The starting design is a 79-residue minibinder that lays two helices against its target, the small subunit of phosphomevalonate dehydratase. Every structure and binding effect described here is a computed prediction, not a measurement.

Target sequence: MKGRTISPGKAEGEAIVSPEPIGFYGGIDINTGIVIEKGHPLEGRCVTGKILVFPCGKGSTVGSYVIYGLKKNDVAPAGIINKETETIVATGVILAGIPCIDKIEIEKIKDGNKIFLDADKGIVEIK

Starting binder sequence: MSPREFRELLAETEDKMRRIMRVAIEEGRSNASTKRVARDWLGIVKNRRVRRILRGQLNKILKEVQAEVAAAQAAEANQ

Modelled complex:
Amino acid sequence: MKGRTISPGKAEGEAIVSPEPIGFYGGIDINTGIVIEKGHPLEGRCVTGKILVFPCGKGSTVGSYVIYGLKKNDVAPAGIINKETETIVATGVILAGIPCIDKIEIEKIKDGNKIFLDADKGIVEIK
Amino acid sequence: MSPREFRELLAETEDKMRRIMRVAIEEGRSNASTKRVARDWLGIVKNRRVRRILRGQLNKILKEVQAEVAAAQAAEANQ
């Protein structure tokens, strides 16, 4: 699959897939990487070291700071795949150095898929 | 820090700023909004000289990135 490079780098890991947007401020615990938004499809799951797949971000501009903080706390995803990455998530992943690709048909990625992400080339591989 | 390390940090930080601006421009943000996003994240940059240099170049870099996006869109339309 080919998409747009948002933040360069390579990552490999297990896909954790949300069909719904993710709000980083208030939705993910910055200290643990656990999804804490009540009722969210990923509630209770940890994003640390996974390839986090979701359609787009939502919520506060503080979300960029939360993404950066997840990396600083060593609990960030290894990579991010979006249908469309908006500026808030993009800022966060670029600052944190988290590999990120968007313009991907994320419905083709299933929870638990083994993913290789080459954000230098805009390539997503389902292994 | 060495002069080489400073040049590398400045180049890396500038590249990040350009990538952020590109996404903001493609999202349809105004010039003022795009600059505000870039200015806000520069506050996280710990190196004071890097922060000052890039803050002083915001307008110049914005115009360059806008031209890059426009050129890329024009090239795509001609295919």

Along the binder's first helix, Lys16 rests on target Ile94, Arg19 on Pro8, Ile20 on Thr91 and Ile94, and Val23 on Ala90. Binder Glu26 forms a salt bridge with target Arg4, and Glu27 meets target Glu86 and Thr87. Binder Arg29, in a loop, also leans on Thr87. From the second helix, Val37 touches target Thr87, Trp41 covers Leu95, and Ile44 lies against Tyr65 and Tyr68. Binder Lys46 sits near a like charge, target Lys72. This design is the running best to begin with, and every replacement is made in the binder.

Does Glu27Ile, in the first helix, improve complementarity with the target?

Result: No, predicted binding worsens greatly. Glu27 lies against target Glu86 and hydrogen-bonds to both the backbone and the side chain of Thr87. An isoleucine side chain can make neither bond, which probably explains why this design cannot be placed on the target with confidence.

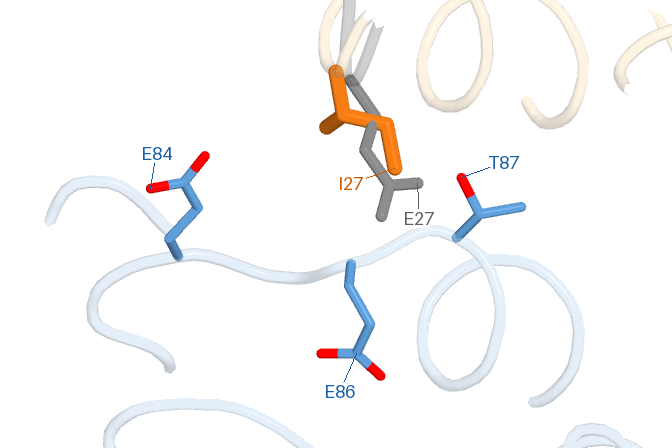
Glu27Ile overlaid on the starting pose, with the old side chain gray, the new one orange, and target Glu84, Glu86 and Thr87 blue. The close-ups each come from a single predicted structure, whose polar contacts are dashed; the description keeps to bonds found in a majority of the models.

Is there any binding benefit from Arg19Phe, earlier in the same helix?

Result: None. It is a large predicted liability. Arg19 lies on Pro8 in a target loop, whereas the phenylalanine design has no dependable bound position. Aromatic rings often stack well on proline, but a rigid ring may be unable to follow arginine's flexible path here.

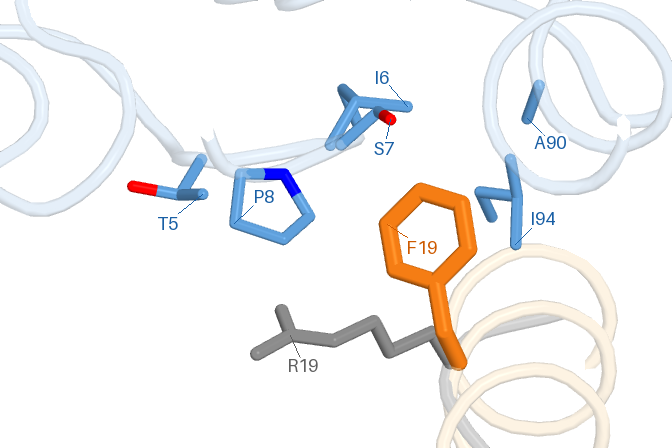
Arg19Phe overlaid on the starting pose, near target Ile6, Pro8 and Ile94.

Does the Val23Leu design bind better or worse than the running best?

Result: Worse; predicted binding drops sharply. Val23, on the first helix, meets Ala90 on a target helix, and with leucine the placement becomes uncertain. Alanine's small side chain lets helices approach closely, so the longer leucine may hold them apart.

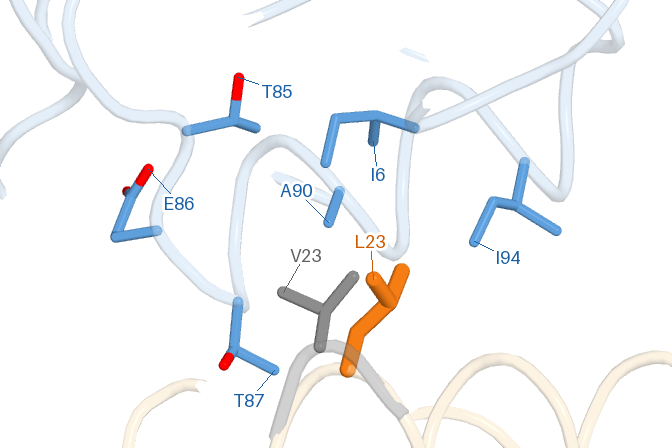
Val23Leu beside target Ile6, Thr87, Ala90 and Ile94.

What happens to binding if Arg19Lys is introduced?

Result: Predicted binding decreases steeply. Lysine keeps the positive charge, yet the contact with target Pro8 can no longer be established. Charge alone seems insufficient, and arginine's longer reach or flat guanidinium tip may be what counts.

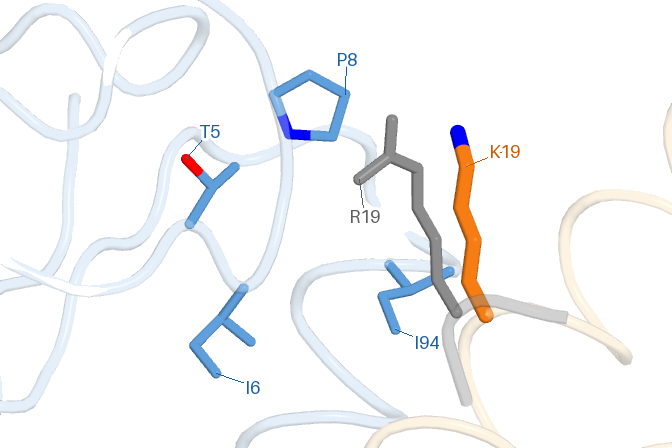
Arg19Lys with target Thr5, Ile6, Pro8 and Ile94.

Is Val23Met expected to enhance or reduce affinity?

Result: It is expected to reduce it strongly. No reliable arrangement replaces valine's fit against target Ala90. Methionine is hydrophobic and more flexible than leucine, but it too may be longer than this spot allows.

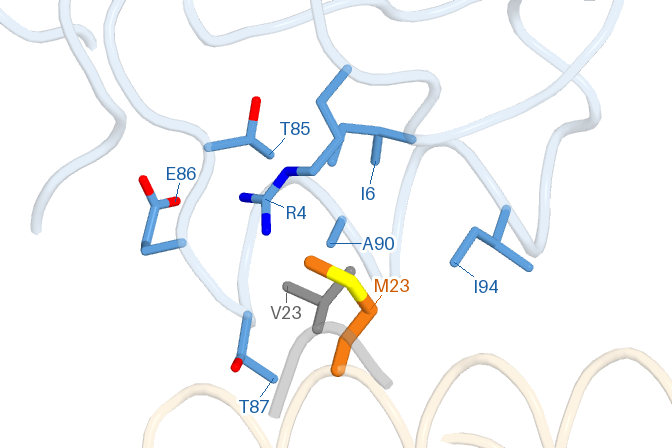
Val23Met among target Arg4, Ile6, Thr87 and Ala90.

Does Arg19Ile make the interface more complementary?

Result: No, predicted binding worsens, though less than with phenylalanine or lysine. Isoleucine may fall short of target Pro8, which arginine reaches. The bound arrangement is uncertain, so contacts cannot explain the milder loss.

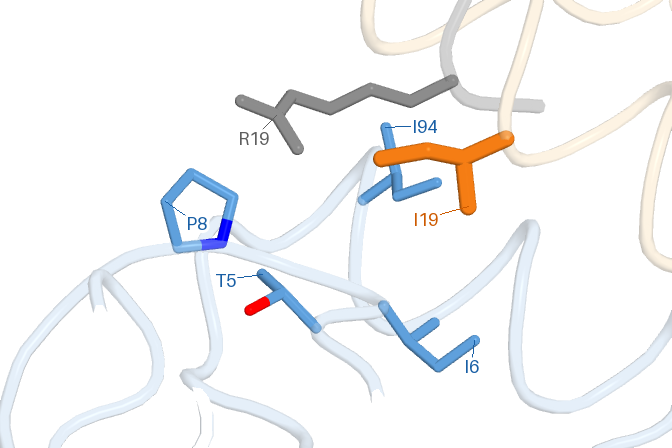
Arg19Ile near target Thr5, Ile6, Pro8 and Ile94.

Does Arg29Gln, in the loop after the first helix, bring any binding benefit?

Result: None. It is predicted to be a serious liability. Arg29 leans on target Thr87, and with glutamine the binder has no clear seat. The shorter, neutral side chain plausibly covers that threonine less well.

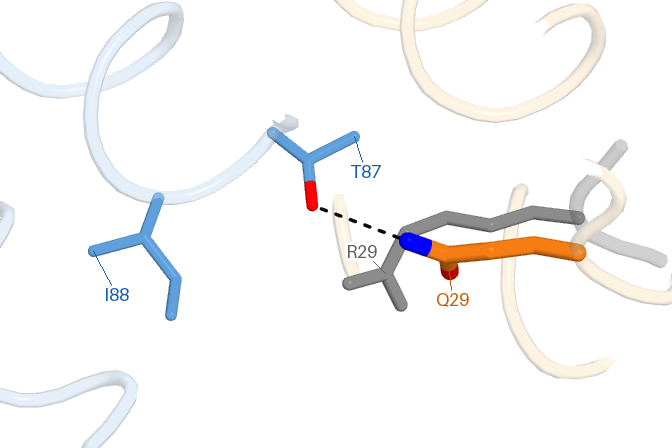
Arg29Gln beside target Thr87 and Ile88.

Would the Arg19Leu design bind better or worse than the running best?

Result: Worse; computed binding drops a long way. Arginine's contact with target Pro8 gives way to an unresolved interface. Leucine is hydrophobic and favors helices, but those qualities apparently cannot stand in for arginine's length and shape.

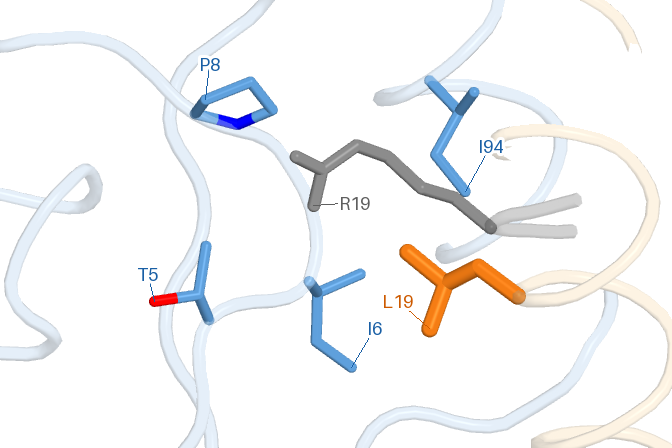
Arg19Leu with target Thr5, Ile6, Pro8 and Ile94.

What does introducing Arg29Lys do to binding?

Result: Modelled binding decreases greatly. The loop keeps its charge, but nothing dependable succeeds arginine's contact with target Thr87. Since glutamine also loses, the guanidinium group may matter, either for packing or for holding the loop's shape.

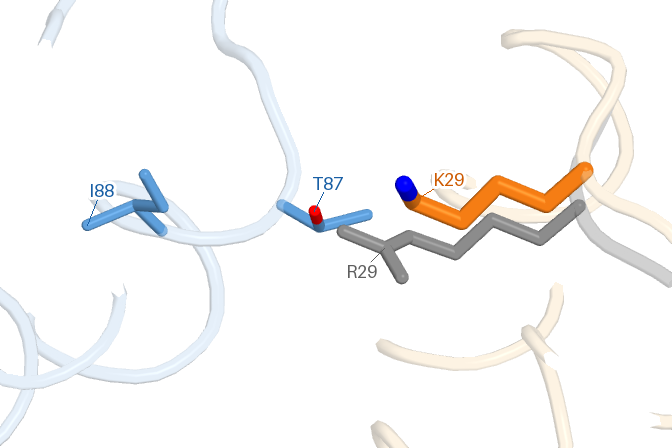
Arg29Lys next to target Thr87 and Ile88.

Should Val23Gln be affinity-enhancing or affinity-reducing?

Result: It is expected to be strongly reducing. Valine offers target Ala90 a compact nonpolar surface, and the glutamine design cannot be positioned reliably. Glutamine adds length and a polar amide, which is probably costly to bury against a methyl group.

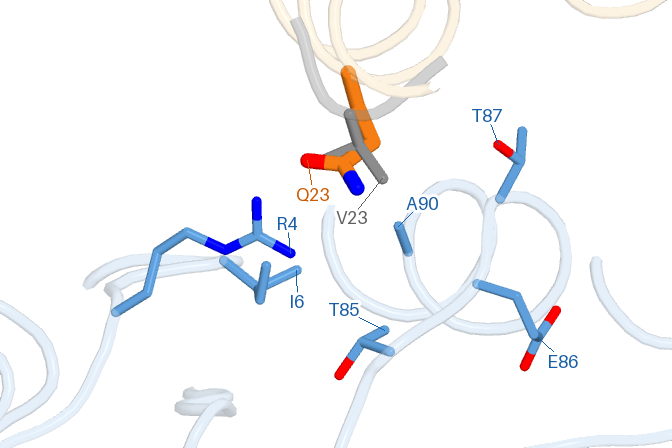
Val23Gln among target Ile6, Glu86, Thr87 and Ala90.

Does Lys16Ile, in the first helix, improve the fit to the target?

Result: No, predicted binding becomes much worse. Lys16 rests on target Ile94, and isoleucine leaves the binder's placement in doubt despite matching that partner's chemistry. Lysine may suit this site because its long hydrocarbon stem can pack while its charged tip stays in water.

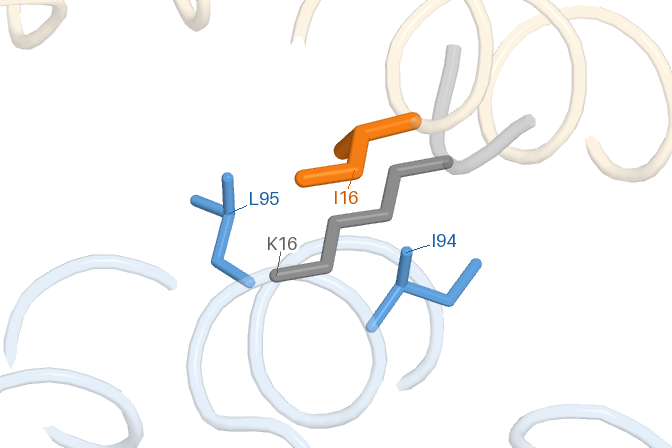
Lys16Ile beside target Ile94 and Leu95.

Is there any binding benefit from Ile44Ser, in the second helix?

Result: None. It is a predicted liability. Ile44 lies against Tyr65 and Tyr68 on a target helix, while the serine design yields no trustworthy contacts. Small, polar serine presumably leaves those aromatic rings without a hydrophobic partner.

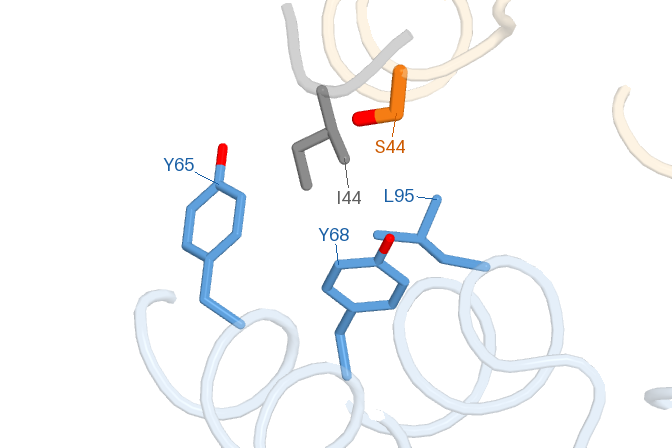
Ile44Ser with target Tyr65, Tyr68 and Leu95.

Does Glu26Trp, in the first helix, bind better or worse than the running best?

Result: Worse; predicted binding drops. The replacement removes the salt bridge to Arg4 on a target strand, and the binder's position becomes unclear. Tryptophan can stack against arginine in principle, but it does not appear to make up for the lost charge pair.

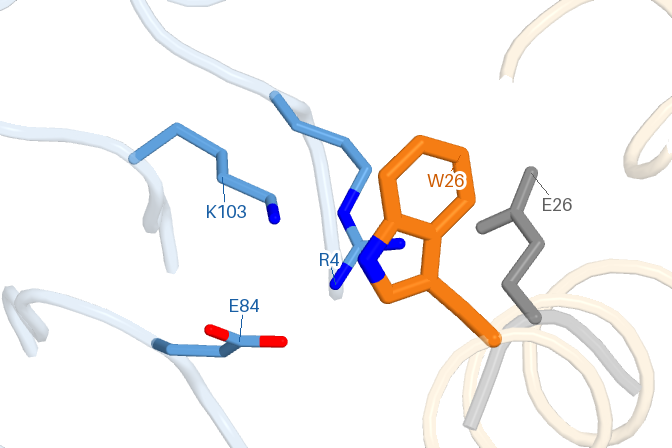
Glu26Trp near target Arg4, Glu84 and Lys103.

What happens to binding with Val23Ala?

Result: Predicted binding decreases sharply. Alanine probably leaves a gap where valine meets target Ala90, and no convincing complex emerges. Together with the losses for longer side chains, this suggests a narrow size preference.

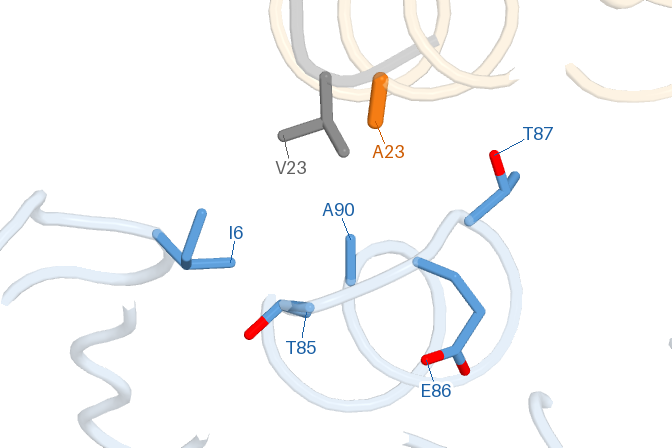
Val23Ala beside target Ile6, Thr87 and Ala90.

Is Glu26Lys expected to raise or lower affinity?

Result: It is expected to lower it greatly. A positive side chain replaces the acidic partner of target Arg4, and the design has no settled position. Repulsion on top of the lost salt bridge would explain why lysine fares worse than neutral tryptophan.

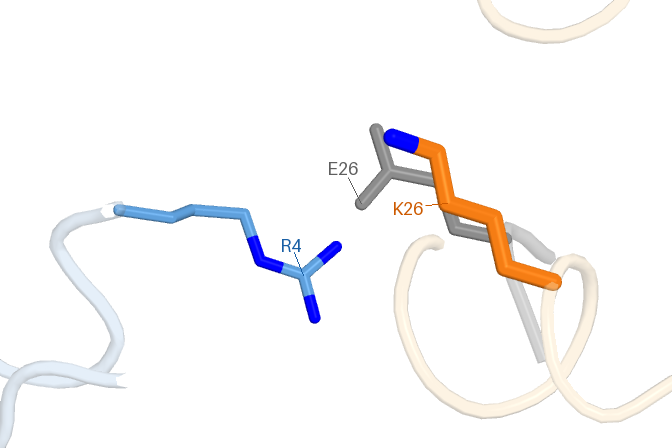
Glu26Lys with target Arg4.

Does Lys16Glu improve complementarity at the interface?

Result: No, modelled binding worsens severely. Lysine's contact with target Ile94 has no reliable counterpart in this design. Glutamate reverses the charge and, like isoleucine, is shorter than lysine, so lost reach could account for both outcomes.

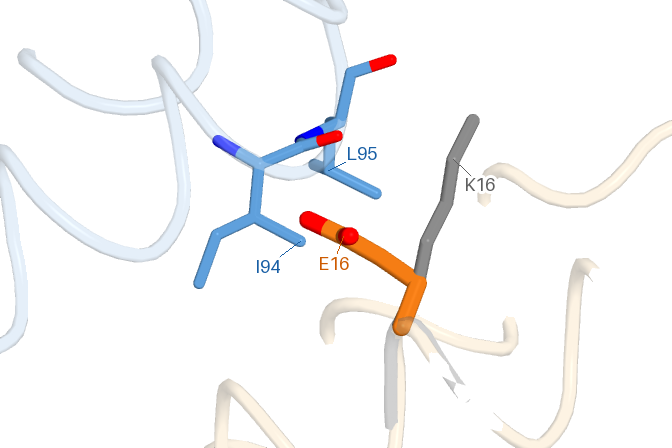
Lys16Glu overlaid on the starting pose, near target Ile94 and Leu95.

Does Val37Phe, in the second helix, bring any binding benefit?

Result: Yes, a large predicted benefit. Valine touches only target Thr87, while phenylalanine keeps that contact and extends to Ile88. The ring probably fills space that valine leaves open along the target helix. Elsewhere, binder Arg19 gains a contact with target Ile94, suggesting a snugger fit overall. This design becomes the running best, and Phe37 is carried forward.

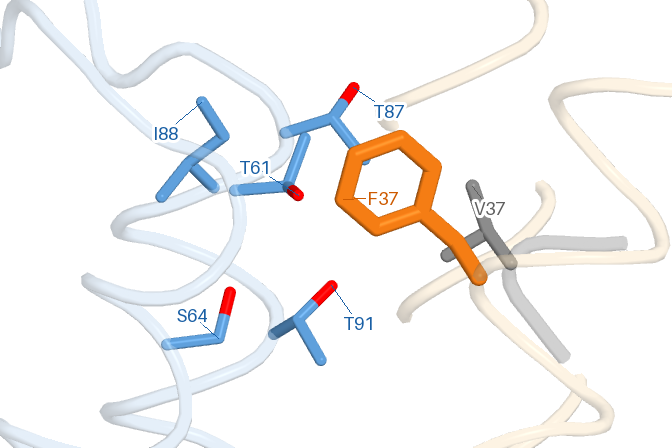
Val37Phe among target Thr61, Ser64, Thr87, Ile88 and Thr91.

Does the Phe37His design bind better or worse than the running best?

Result: Better; predicted binding improves. Histidine stays on target Thr87 and gives up Ile88, instead packing against Thr91 and hydrogen-bonding to it. A flat ring with polar nitrogens seems well matched to threonines, which offer both methyl and hydroxyl groups. Binder Lys16 and Ile20 also gain contacts with target Leu95, and binder Trp41 with Thr91. His37 is kept in the new running best.

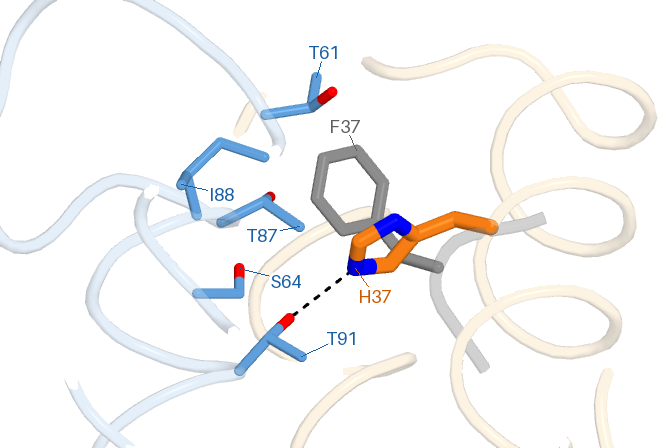
Phe37His among target Thr61, Ser64, Thr87, Ile88 and Thr91.

What happens to binding if Arg19Leu is introduced alongside His37?

Result: Predicted binding decreases greatly. Arg19 now spans target Pro8 and Ile94, and leucine again leaves the binder without a credible placement. It is probably too short to bridge the two, and the improvement at position 37 does not compensate. Arg19 stays.

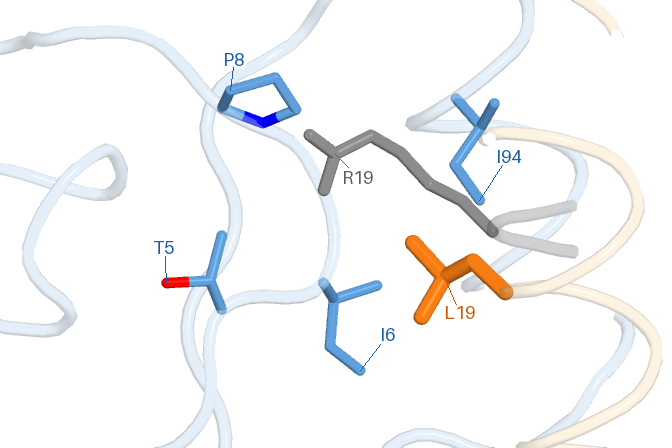
Arg19Leu in the His37 design, near target Thr5, Ile6, Pro8 and Ile94.

The best design overall differs from the start only by Val37His. Its predicted binding is far better, and its interface is modelled with confidence.

Final binder sequence: MSPREFRELLAETEDKMRRIMRVAIEEGRSNASTKRHARDWLGIVKNRRVRRILRGQLNKILKEVQAEVAAAQAAEANQ

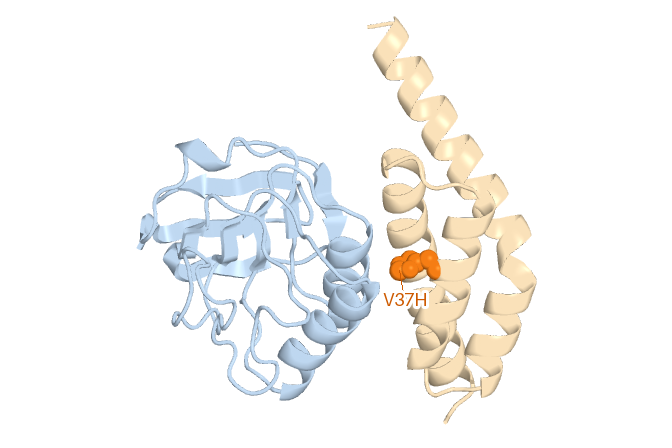
The whole final complex, with the target pale blue, the binder pale orange and the Val37His side chain as orange spheres.

The predictions favor a binder that covers the target helix from Thr87 to Leu95 and supplies hydrogen bonds to its threonines. At binder position 37 they favor a ring over valine, with histidine, which bonds to target Thr91, ahead of phenylalanine. Around target Thr87 they favor hydrogen-bonding glutamate at binder position 27 and arginine at 29, and opposite target Arg4 they favor the negative charge of Glu26.

The modelled hydrophobic contact rests on compact Val23 against target Ala90, Ile44 against Tyr68, Ile20 across Thr91, Ile94 and Leu95, and Trp41 across Tyr65, Thr91 and Leu95, although no replacement tests Ile20 or Trp41. Long, charged side chains also serve as packing residues, with binder Lys16 lying on target Ile94 and Leu95, and Arg19 on Pro8 and Ile94.

In the binder, the predictions argue against enlarging or shrinking Val23, making position 44 small and polar, removing either glutamate, or shortening Lys16. They also disfavor trading Arg19 for a hydrophobic residue, and exchanging either Arg19 or Arg29 for lysine, however conservative that replacement looks.